# Side-chain swaps in a minibinder against a DUF3293 protein

The target is a DUF3293 domain-containing protein from Streptomycetaceae.

Target sequence: MSFDLYVWHEPMPITVDRALLVCQSLADGDDTVVQPDPRNLALLDDLLVGFPDPDDPDDDEIDGLAWSVSPDANEHRLILCVGWSRADDFSRAVFALAQKHGLTCFDPQRNEVHNPSTS

Starting minibinder: MEELLNFIYNLILRGFRDYDIGEKIFGDPKVFRRVMYKVQAKAKREKLSKEEVFELFVEEARKRIPGMSEEEAIKLLYKIINGLIEYKRKNQ

Computed backbone of the complex, before any changes:
Amino acid sequence: MSFDLYVWHEPMPITVDRALLVCQSLADGDDTVVQPDPRNLALLDDLLVGFPDPDDPDDDEIDGLAWSVSPDANEHRLILCVGWSRADDFSRAVFALAQKHGLTCFDPQRNEVHNPSTS
Amino acid sequence: MEELLNFIYNLILRGFRDYDIGEKIFGDPKVFRRVMYKVQAKAKREKLSKEEVFELFVEEARKRIPGMSEEEAIKLLYKIINGLIEYKRKNQ
């Protein structure tokens, strides 16, 4: 099992029901439900400092990574998956970076949306 | 066939959030993770097509599982995908 977080830009705070629908569309490969925003990749750059994703890791390197799978990222959204042993420190880092960058973060395990504080 | 390949492509590239099922099918969670991570990293870096991602999975699985035929690796991929779909449906 992996611990997953979804990150994207919303111009206004959204409900958990709306976030779930967006999350389902993103998981199905439909990125058009959200507008592209350069903040997504900026958040990822910050996140990779603490959670490295090497370009061409060998098997020993892979064994040591927090990532269950390589981060799935574009300008529309981030889909971020880590092993459960890293879920606590990872989620705290992502929630903090999402606030810093003004991005919405959805936790599908808890069905919780984390809207960024305005301004 | 095209729709299935697109679904496989998206699952591999977007991560197996429920990779424990794939690990049970592989019999060794480290082998499964190494294969999946390698495939996803290369597919994103090189912008591989759906067919290339499928072929890369088969290649990487066969490298790490002695005596595995191409047909067995293909069946393994479908078992992983079907298991993940079923798990996701039950745990919405």

Every structure and outcome here is a computed prediction, and none comes from an experiment.

## Binder helix 3 and its neighbours

In which direction does K30H/R64K move binding? Sharply downward, by prediction. In the starting design, binder R64 on helix 4 lies against target D59 and forms a salt bridge with it, while binder K30 on helix 3 has no lasting contact. The variant cannot be placed reliably on the target. Lysine keeps arginine's charge but lacks its broad guanidinium group, which may matter here, although the two swaps cannot be judged separately. The starting design remains the template, the best design so far, on which the next variant is built.

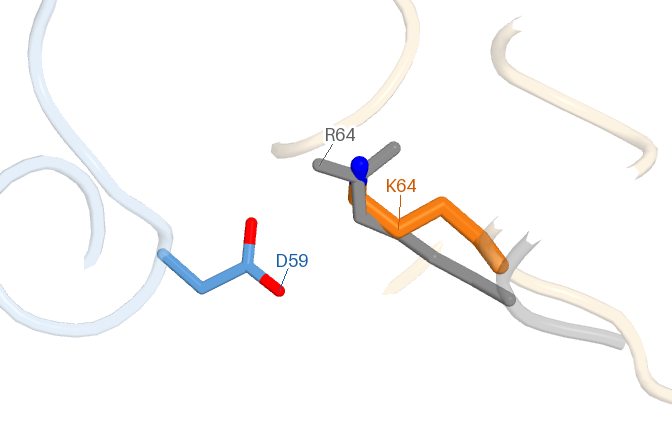
R64K beside target D59, with the old side chain in gray, the new one in orange and the target in blue. Throughout, dashed lines are the polar contacts of just the one model drawn; the description keeps to bonds found in a majority of the models.

What verdict does Y19L earn? Neutral: predicted binding is about flat. Binder Y19 on helix 2 rests on target S68, whereas leucine only grazes target V69, and binder R14 loses its salt bridge to target D72. These losses cost little, perhaps because leucine still supplies hydrophobic bulk where the ring was. The template keeps Y19.

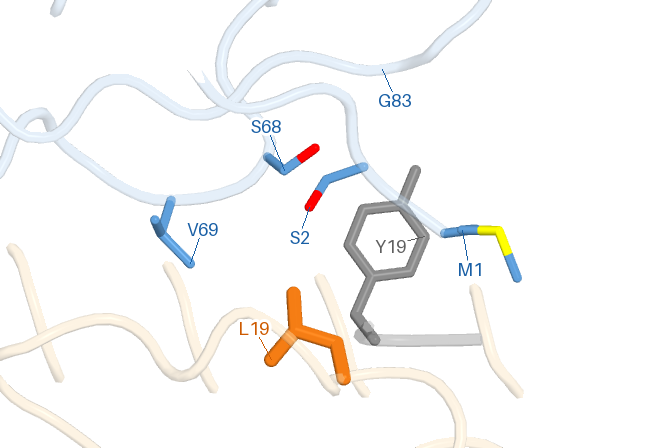
Y19L with target M1, S2, S68, V69 and G83.

Should K44Q/R45N go into a round of affinity maturation? No, it is predicted to undermine binding severely. On helix 3, binder K44 hydrogen-bonds to the backbone of target S70 and P71, and binder R45 lies against target D55 and bonds to its backbone. In the variant, Q44 has no stable partner and N45 hardly reaches D55. Binder K38 gains contact with target I62, but binder R14 loses its bond to the backbone of target L26. Long, positive side chains probably suit this acidic region better than shorter, neutral amides, though either swap could be responsible. Neither is kept.

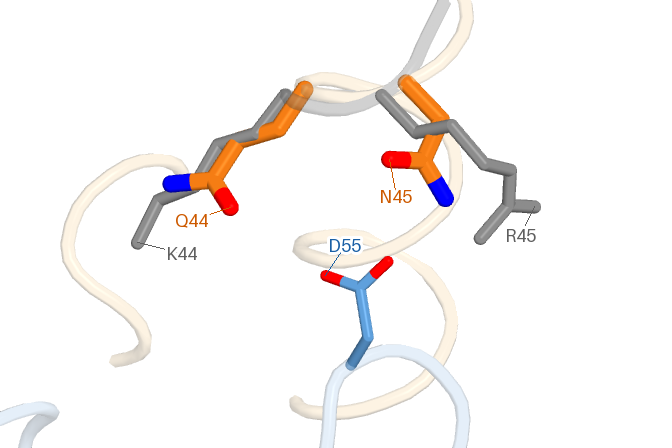
K44Q/R45N near target D55, with the old binder overlaid on the new pose.

Is Y37G worth pursuing? No, it is expected to bind far worse. Binder Y37 on helix 3 hydrogen-bonds to target D53 and nestles among target P57, I62, L65, W67, V69 and S70. With glycine, no dependable binding arrangement emerges. The swap removes both a ring that fills a largely hydrophobic pocket and a hydroxyl that can pair with an acid, and glycine may also loosen the helix. Y37 stays.

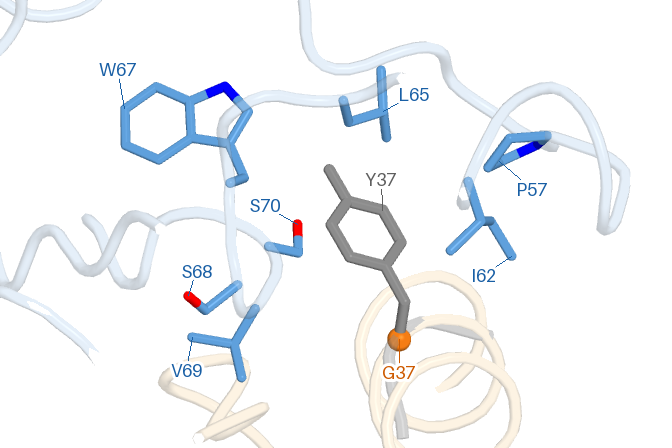
Y37G overlaid on the earlier design's pose, with target P57, I62, L65, W67, S68, V69 and S70.

If we introduce R33K, should we expect the binder to improve? Yes, improvement is expected. Binder R33 on helix 3 leans on target I62 and hydrogen-bonds to the backbone of target I62, D63, L65 and W67. Lysine keeps the packing and the bonds to I62 and L65, and binder K30 now settles against target D63. Its compact ammonium group may fit this loop's carbonyls more comfortably, so a longer list of hydrogen bonds need not mean a better design. R33K enters the template.

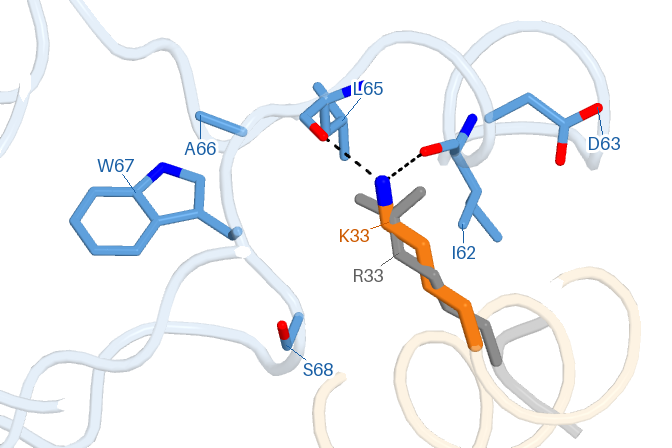
R33K with target I62, D63, L65, A66, W67 and S68.

## The start of binder helix 2 and position 41 on helix 3

Does R17K/A41Q improve binding, or is it a liability? Neither: the prediction is about unchanged. On helix 2, binder R17 only brushes target D4 in this template, and K17 brushes target A27 instead. Binder A41 scarcely meets target S70, while the longer Q41 hydrogen-bonds to target D53 and the backbone of P54 and D56. Meanwhile, binder K44 loses its bonds to the backbone of target S70 and P71, and binder R45 its bond to that of target D55. Gains and losses may cancel, and the template stands.

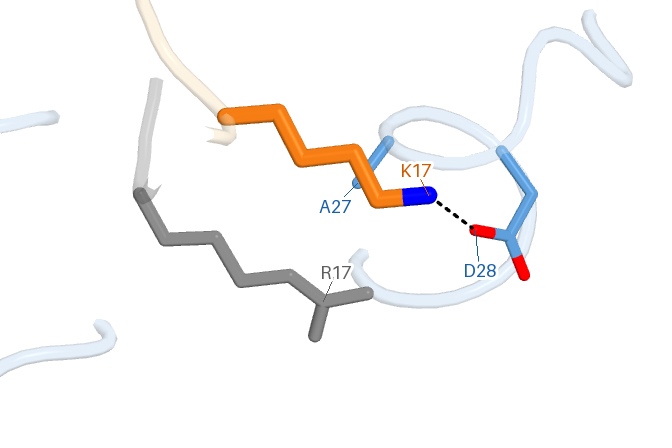
R17K near target A27 and D28, with the old binder overlaid on the new pose.

Which way does binding go with R17K alone? Downward: modelled binding deteriorates. Arginine and lysine both make only glancing contact with target D4, and binder K30 comes away from target D63. The contacts at the swapped position do not explain the decline. The result does suggest that A41Q offsets a cost of R17K in the paired variant. R17 stays.

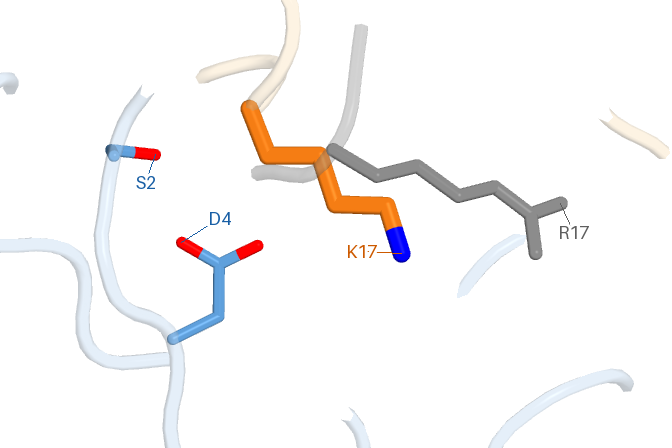
R17K beside target S2 and D4.

How should we judge F16A/I85E? Favourably: predicted binding goes up. Binder F16 on helix 2 has no consistent contact, but A16 fits against target S2, F3 and D4, and its backbone hydrogen-bonds to D4. Binder position 85 on helix 5 makes no lasting contact as either residue. Binder K30 gains a salt bridge to target D63, while binder K44 loses its bond to the backbone of target S70. Removing the ring plausibly lets helix 2 approach the target's strand, but an indirect contribution from I85E cannot be excluded. Both swaps join R33K in the template.

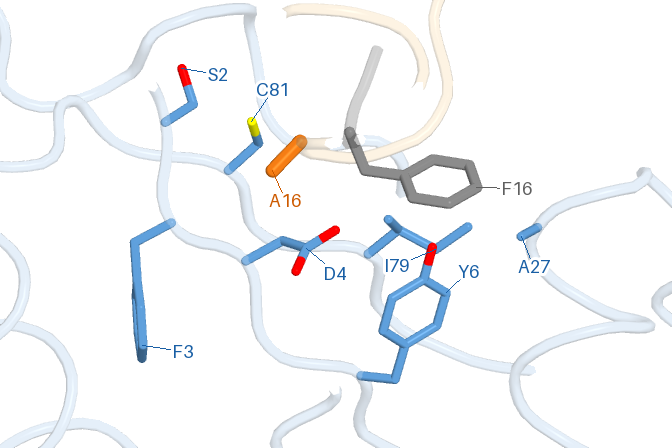
F16A with target S2, F3, D4, Y6, A27, I79 and C81.

Does A41Q alone belong in the next round of affinity maturation? No, it is predicted to weaken binding. Glutamine replaces alanine's faint contact with target S70 by hydrogen bonds to the backbone of target P54 and D56, this time without a bond to target D53. Binder R45 again lets go of the backbone of target D55, and binder K30 loses its salt bridge to target D63, although binder Y19 gains contact with target S2. Q41 appears to compete with its neighbours for the same loop, with a balance that depends on the rest of the binder. A41 stays.

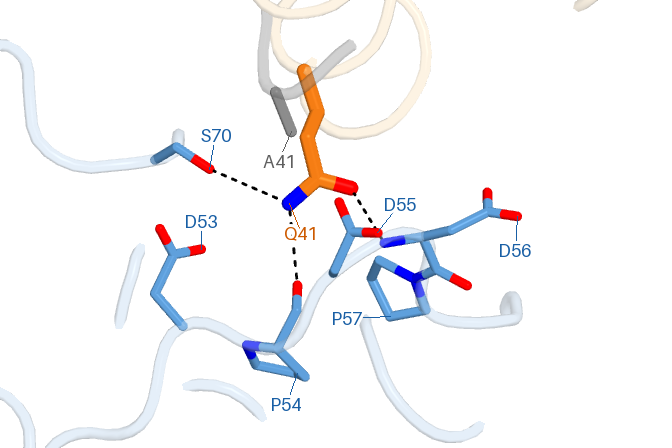
A41Q with target D53, P54, D55, D56, P57 and S70.

## Around the target's N-terminus

Is there reason to pursue D20S? No, its computed binding is much worse. Binder D20 on helix 2 sits against target M1 and hydrogen-bonds to the backbone of target S2. Serine holds neither contact, and the salt bridge from binder K30 to target D63 also goes. A carboxylate is a good acceptor for backbone NH groups, and serine is probably too short and too weak an acceptor to substitute. The swap is dropped.

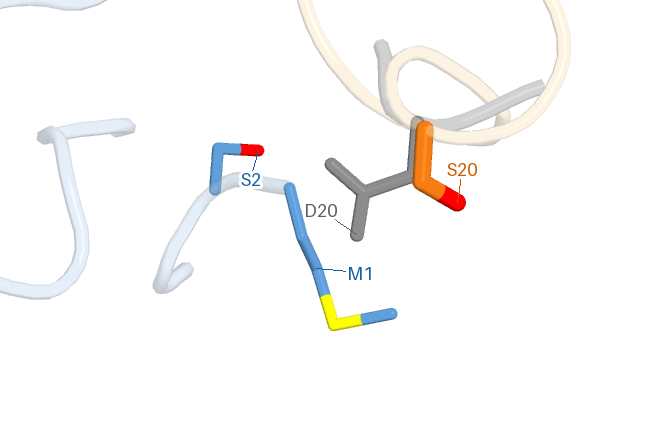
D20S beside target M1 and S2.

Should we expect D20G to improve the binder? No, expect a steep decline. Glycine also gives up target M1 and S2. Binder A16 lifts off target S2 and F3, and binder R14 loses its salt bridge to target D72. New contacts from binder K33 to target W67 and S68, and from binder Q40 to target S70, do not compensate. Both variants at this position suggest that aspartate tethers helix 2 to the target's N-terminus, and D20 stays.

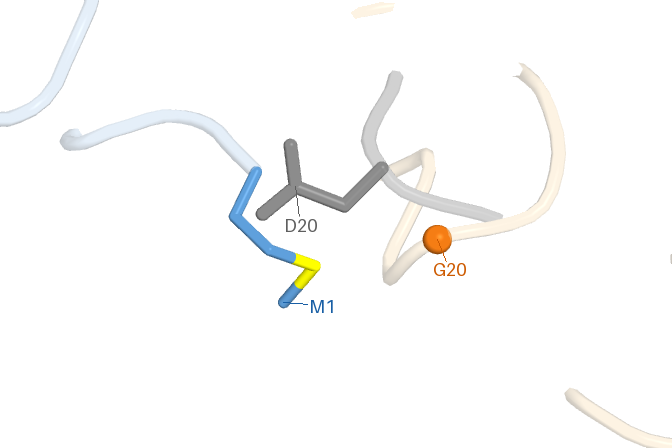
D20G near target M1, with the old binder overlaid on the new pose.

Is R17Y/K30N an asset or a liability? A serious liability, according to the prediction. Binder R17 skims target D4, and binder K30 lies against target D63 in a salt bridge, while neither replacement keeps a regular contact. Binder A16 also loses its packing on target F3 and its backbone bond to D4, though binder R45 gains packing on target D55. Removing positive charges that face an acidic target is a plausible cause, but each swap's share is unknown. Neither is kept.

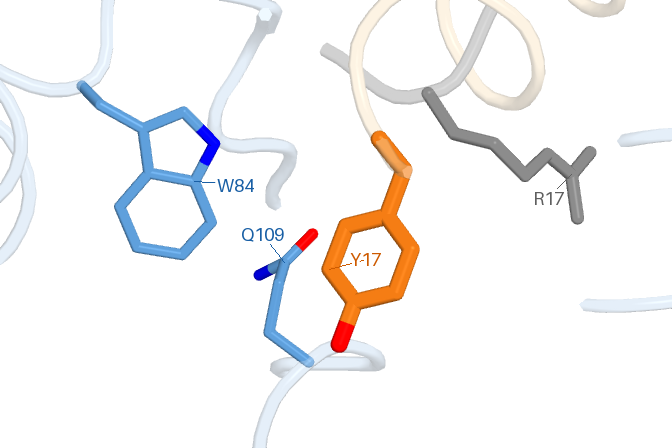
R17Y with target W84 and Q109, the old binder overlaid on the new pose.

In which direction, if any, does A16Q shift binding? No clear change is predicted. Glutamine retains alanine's packing on target S2 and D4 and the backbone bond to D4, but loses target F3. Binder Y19 picks up target S2, and binder K30 loses its salt bridge to target D63, so that bridge seems dispensable. Position 16 apparently accepts a longer side chain if it is flexible enough to leave the backbone near the target. The template keeps A16.

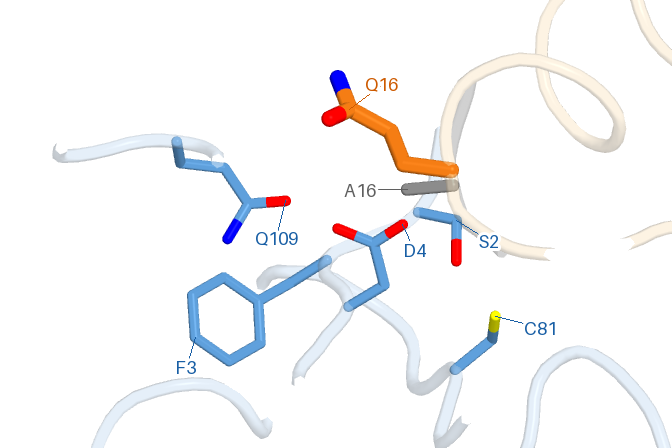
A16Q with target S2, F3, D4, C81 and Q109.

What is the verdict on R14F? Unfavourable: modelled binding goes down. Binder R14, in the loop before helix 2, rests on target A27 and G29 and forms a salt bridge with target D72, despite the like charge of target R77 nearby. Phenylalanine finds no lasting partner. Binder Q40 gains a bond to the backbone of target S70, and binder K30 loses its bridge to target D63. This polar patch probably suits arginine's reach and charge better than a nonpolar ring. R14 stays.

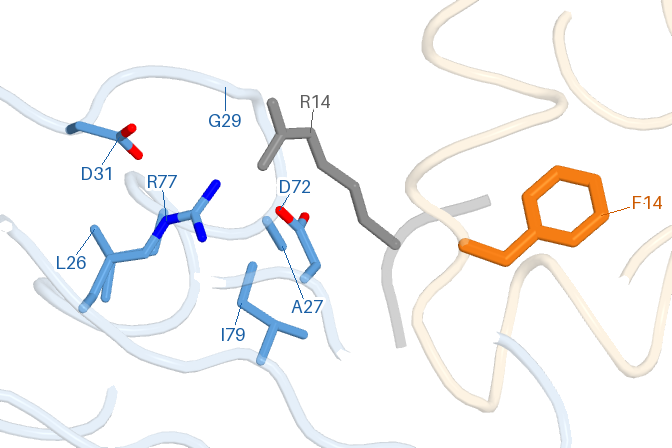
R14F with target L26, A27, G29, D31, D72, R77 and I79.

Should affinity maturation take up A16F/R45K? No, predicted binding falls a long way. Restoring phenylalanine at binder position 16 erases the contacts with target S2, F3 and D4, including the backbone bond. At binder position 45, lysine trades a bond to the backbone of target D55 for packing and a salt bridge with that residue. Binder R14 and Q40 gain contacts with target L26 and S70 respectively, while binder K30 loses its bridge to target D63. The contacts again suggest that the ring obstructs helix 2, but this variant does not isolate it. The template is unchanged.

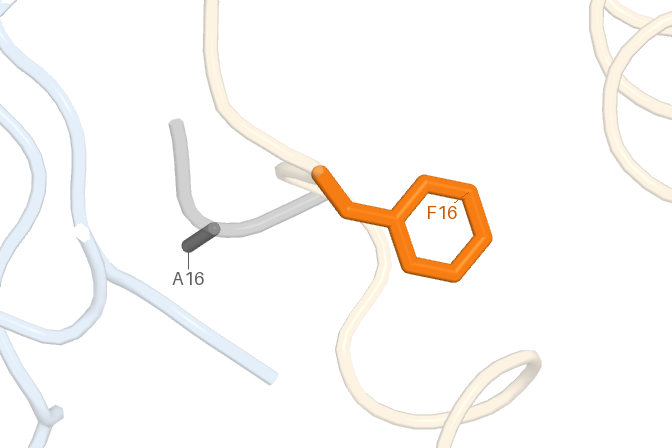
A16F with the old binder overlaid on the new pose and no target residue close enough to draw.

## Around target S68, V69 and S70

Is Y37T worth taking further? No, it is modelled as binding far worse. Binder Y37 bonds to target D53 and fits among target P57, I62, L65, V69 and S70, whereas the threonine variant has no trustworthy placement. Threonine has a hydroxyl, but on a short, branched side chain that probably can neither fill the pocket nor reach D53. As with glycine, the inference is that tyrosine's size matters. Y37 stays.

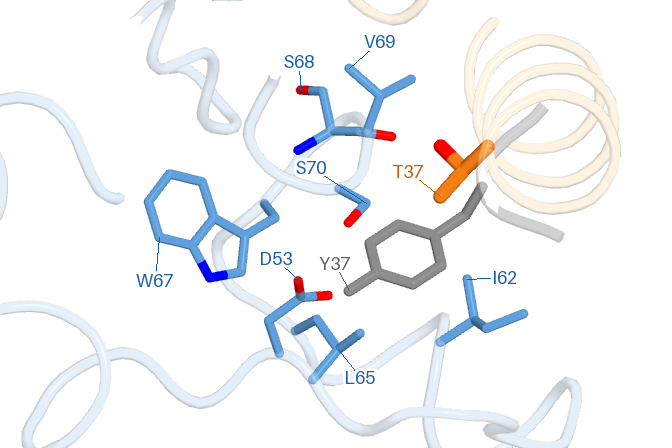
Y37T overlaid on the earlier design's pose, with target D53, I62, L65, W67, S68, V69 and S70.

Would introducing Y19K make the binder better? No, a large decline is expected. Binder Y19 covers target S68 and V69, while lysine merely grazes target M1. Binder A16 loses its packing on target S2 and F3, and binder R14 its bridge to target D72, although binder R45 gains packing on target D55. Leucine, tolerated on the earlier template, also loses that bridge, so the likelier explanation is that helix 2 needs hydrophobic bulk here to sit properly. Y19 stays.

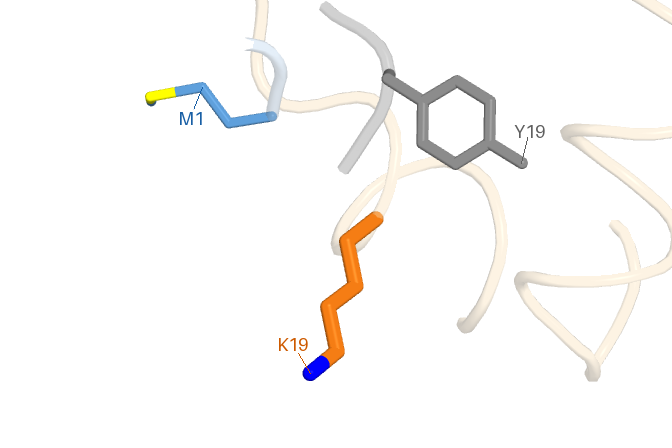
Y19K near target M1, with the old binder overlaid on the new pose.

Does Q40F/R45V help binding or hinder it? It is predicted to hinder it greatly. On helix 3, binder Q40 lies against target V69, and binder R45 hydrogen-bonds to the backbone of target D55. The variant yields no reliable complex, so its contacts cannot be read. Valine's side chain cannot donate that bond, and phenylalanine may crowd V69, but either swap could dominate. Neither is kept.

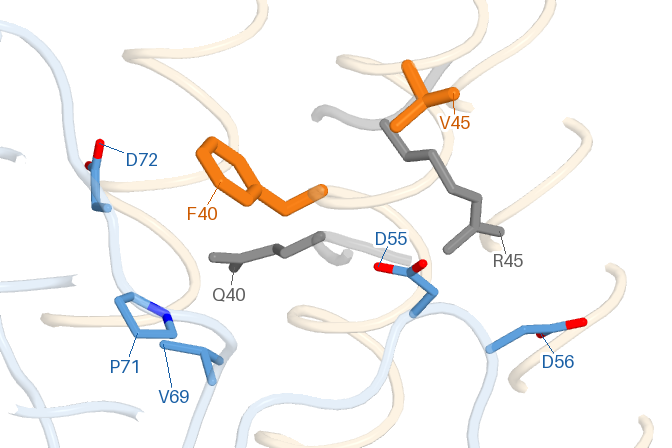
Q40F/R45V overlaid on the earlier design's pose, with target D55, D56, V69, P71 and D72.

## The whole interface

The best design overall carries F16A/R33K/I85E. It is predicted to bind far better than the starting design, and its interface is modelled with confidence.

Final sequence: MEELLNFIYNLILRGARDYDIGEKIFGDPKVFKRVMYKVQAKAKREKLSKEEVFELFVEEARKRIPGMSEEEAIKLLYKIINGLEEYKRKNQ

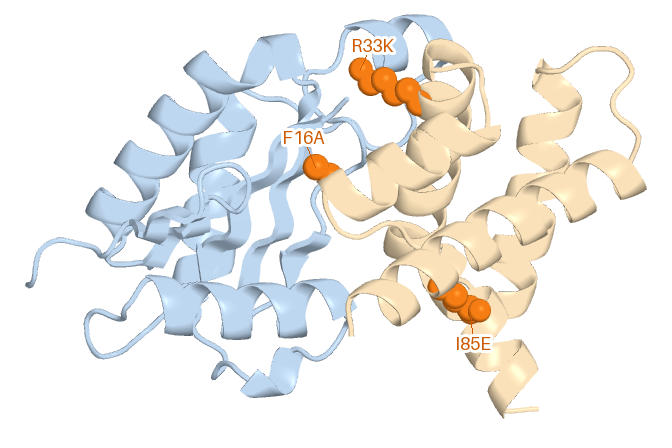
The final complex, with the target in pale blue, the binder in pale orange and the side chains changed by F16A/R33K/I85E as orange spheres.

The predictions favor a binder whose helix 3 sets Y37 into the pocket around target I62, L65 and V69 and surrounds it with long, positive side chains. Lysine is preferred to arginine at binder position 33, and K44 and R45 are best kept, on the evidence of paired swaps. Binder K30, R34, K38 and R64 meet target aspartates, and binder Q40 rests on target V69, though none is tested alone.

On helix 2 and the loop before it, the predictions favor R14 facing target D72, alanine or glutamine at 16 against the target's first strand, arginine over lysine at 17, tyrosine or leucine at 19, and aspartate at 20 to hold target M1 and S2.

They argue against shrinking binder Y37 or D20, placing lysine at 19, or placing phenylalanine at 14 and probably at 16. They also discourage stripping positive charge from the binding face, and adding hydrogen bonds, as Q41 does, that come at the expense of a neighbour's.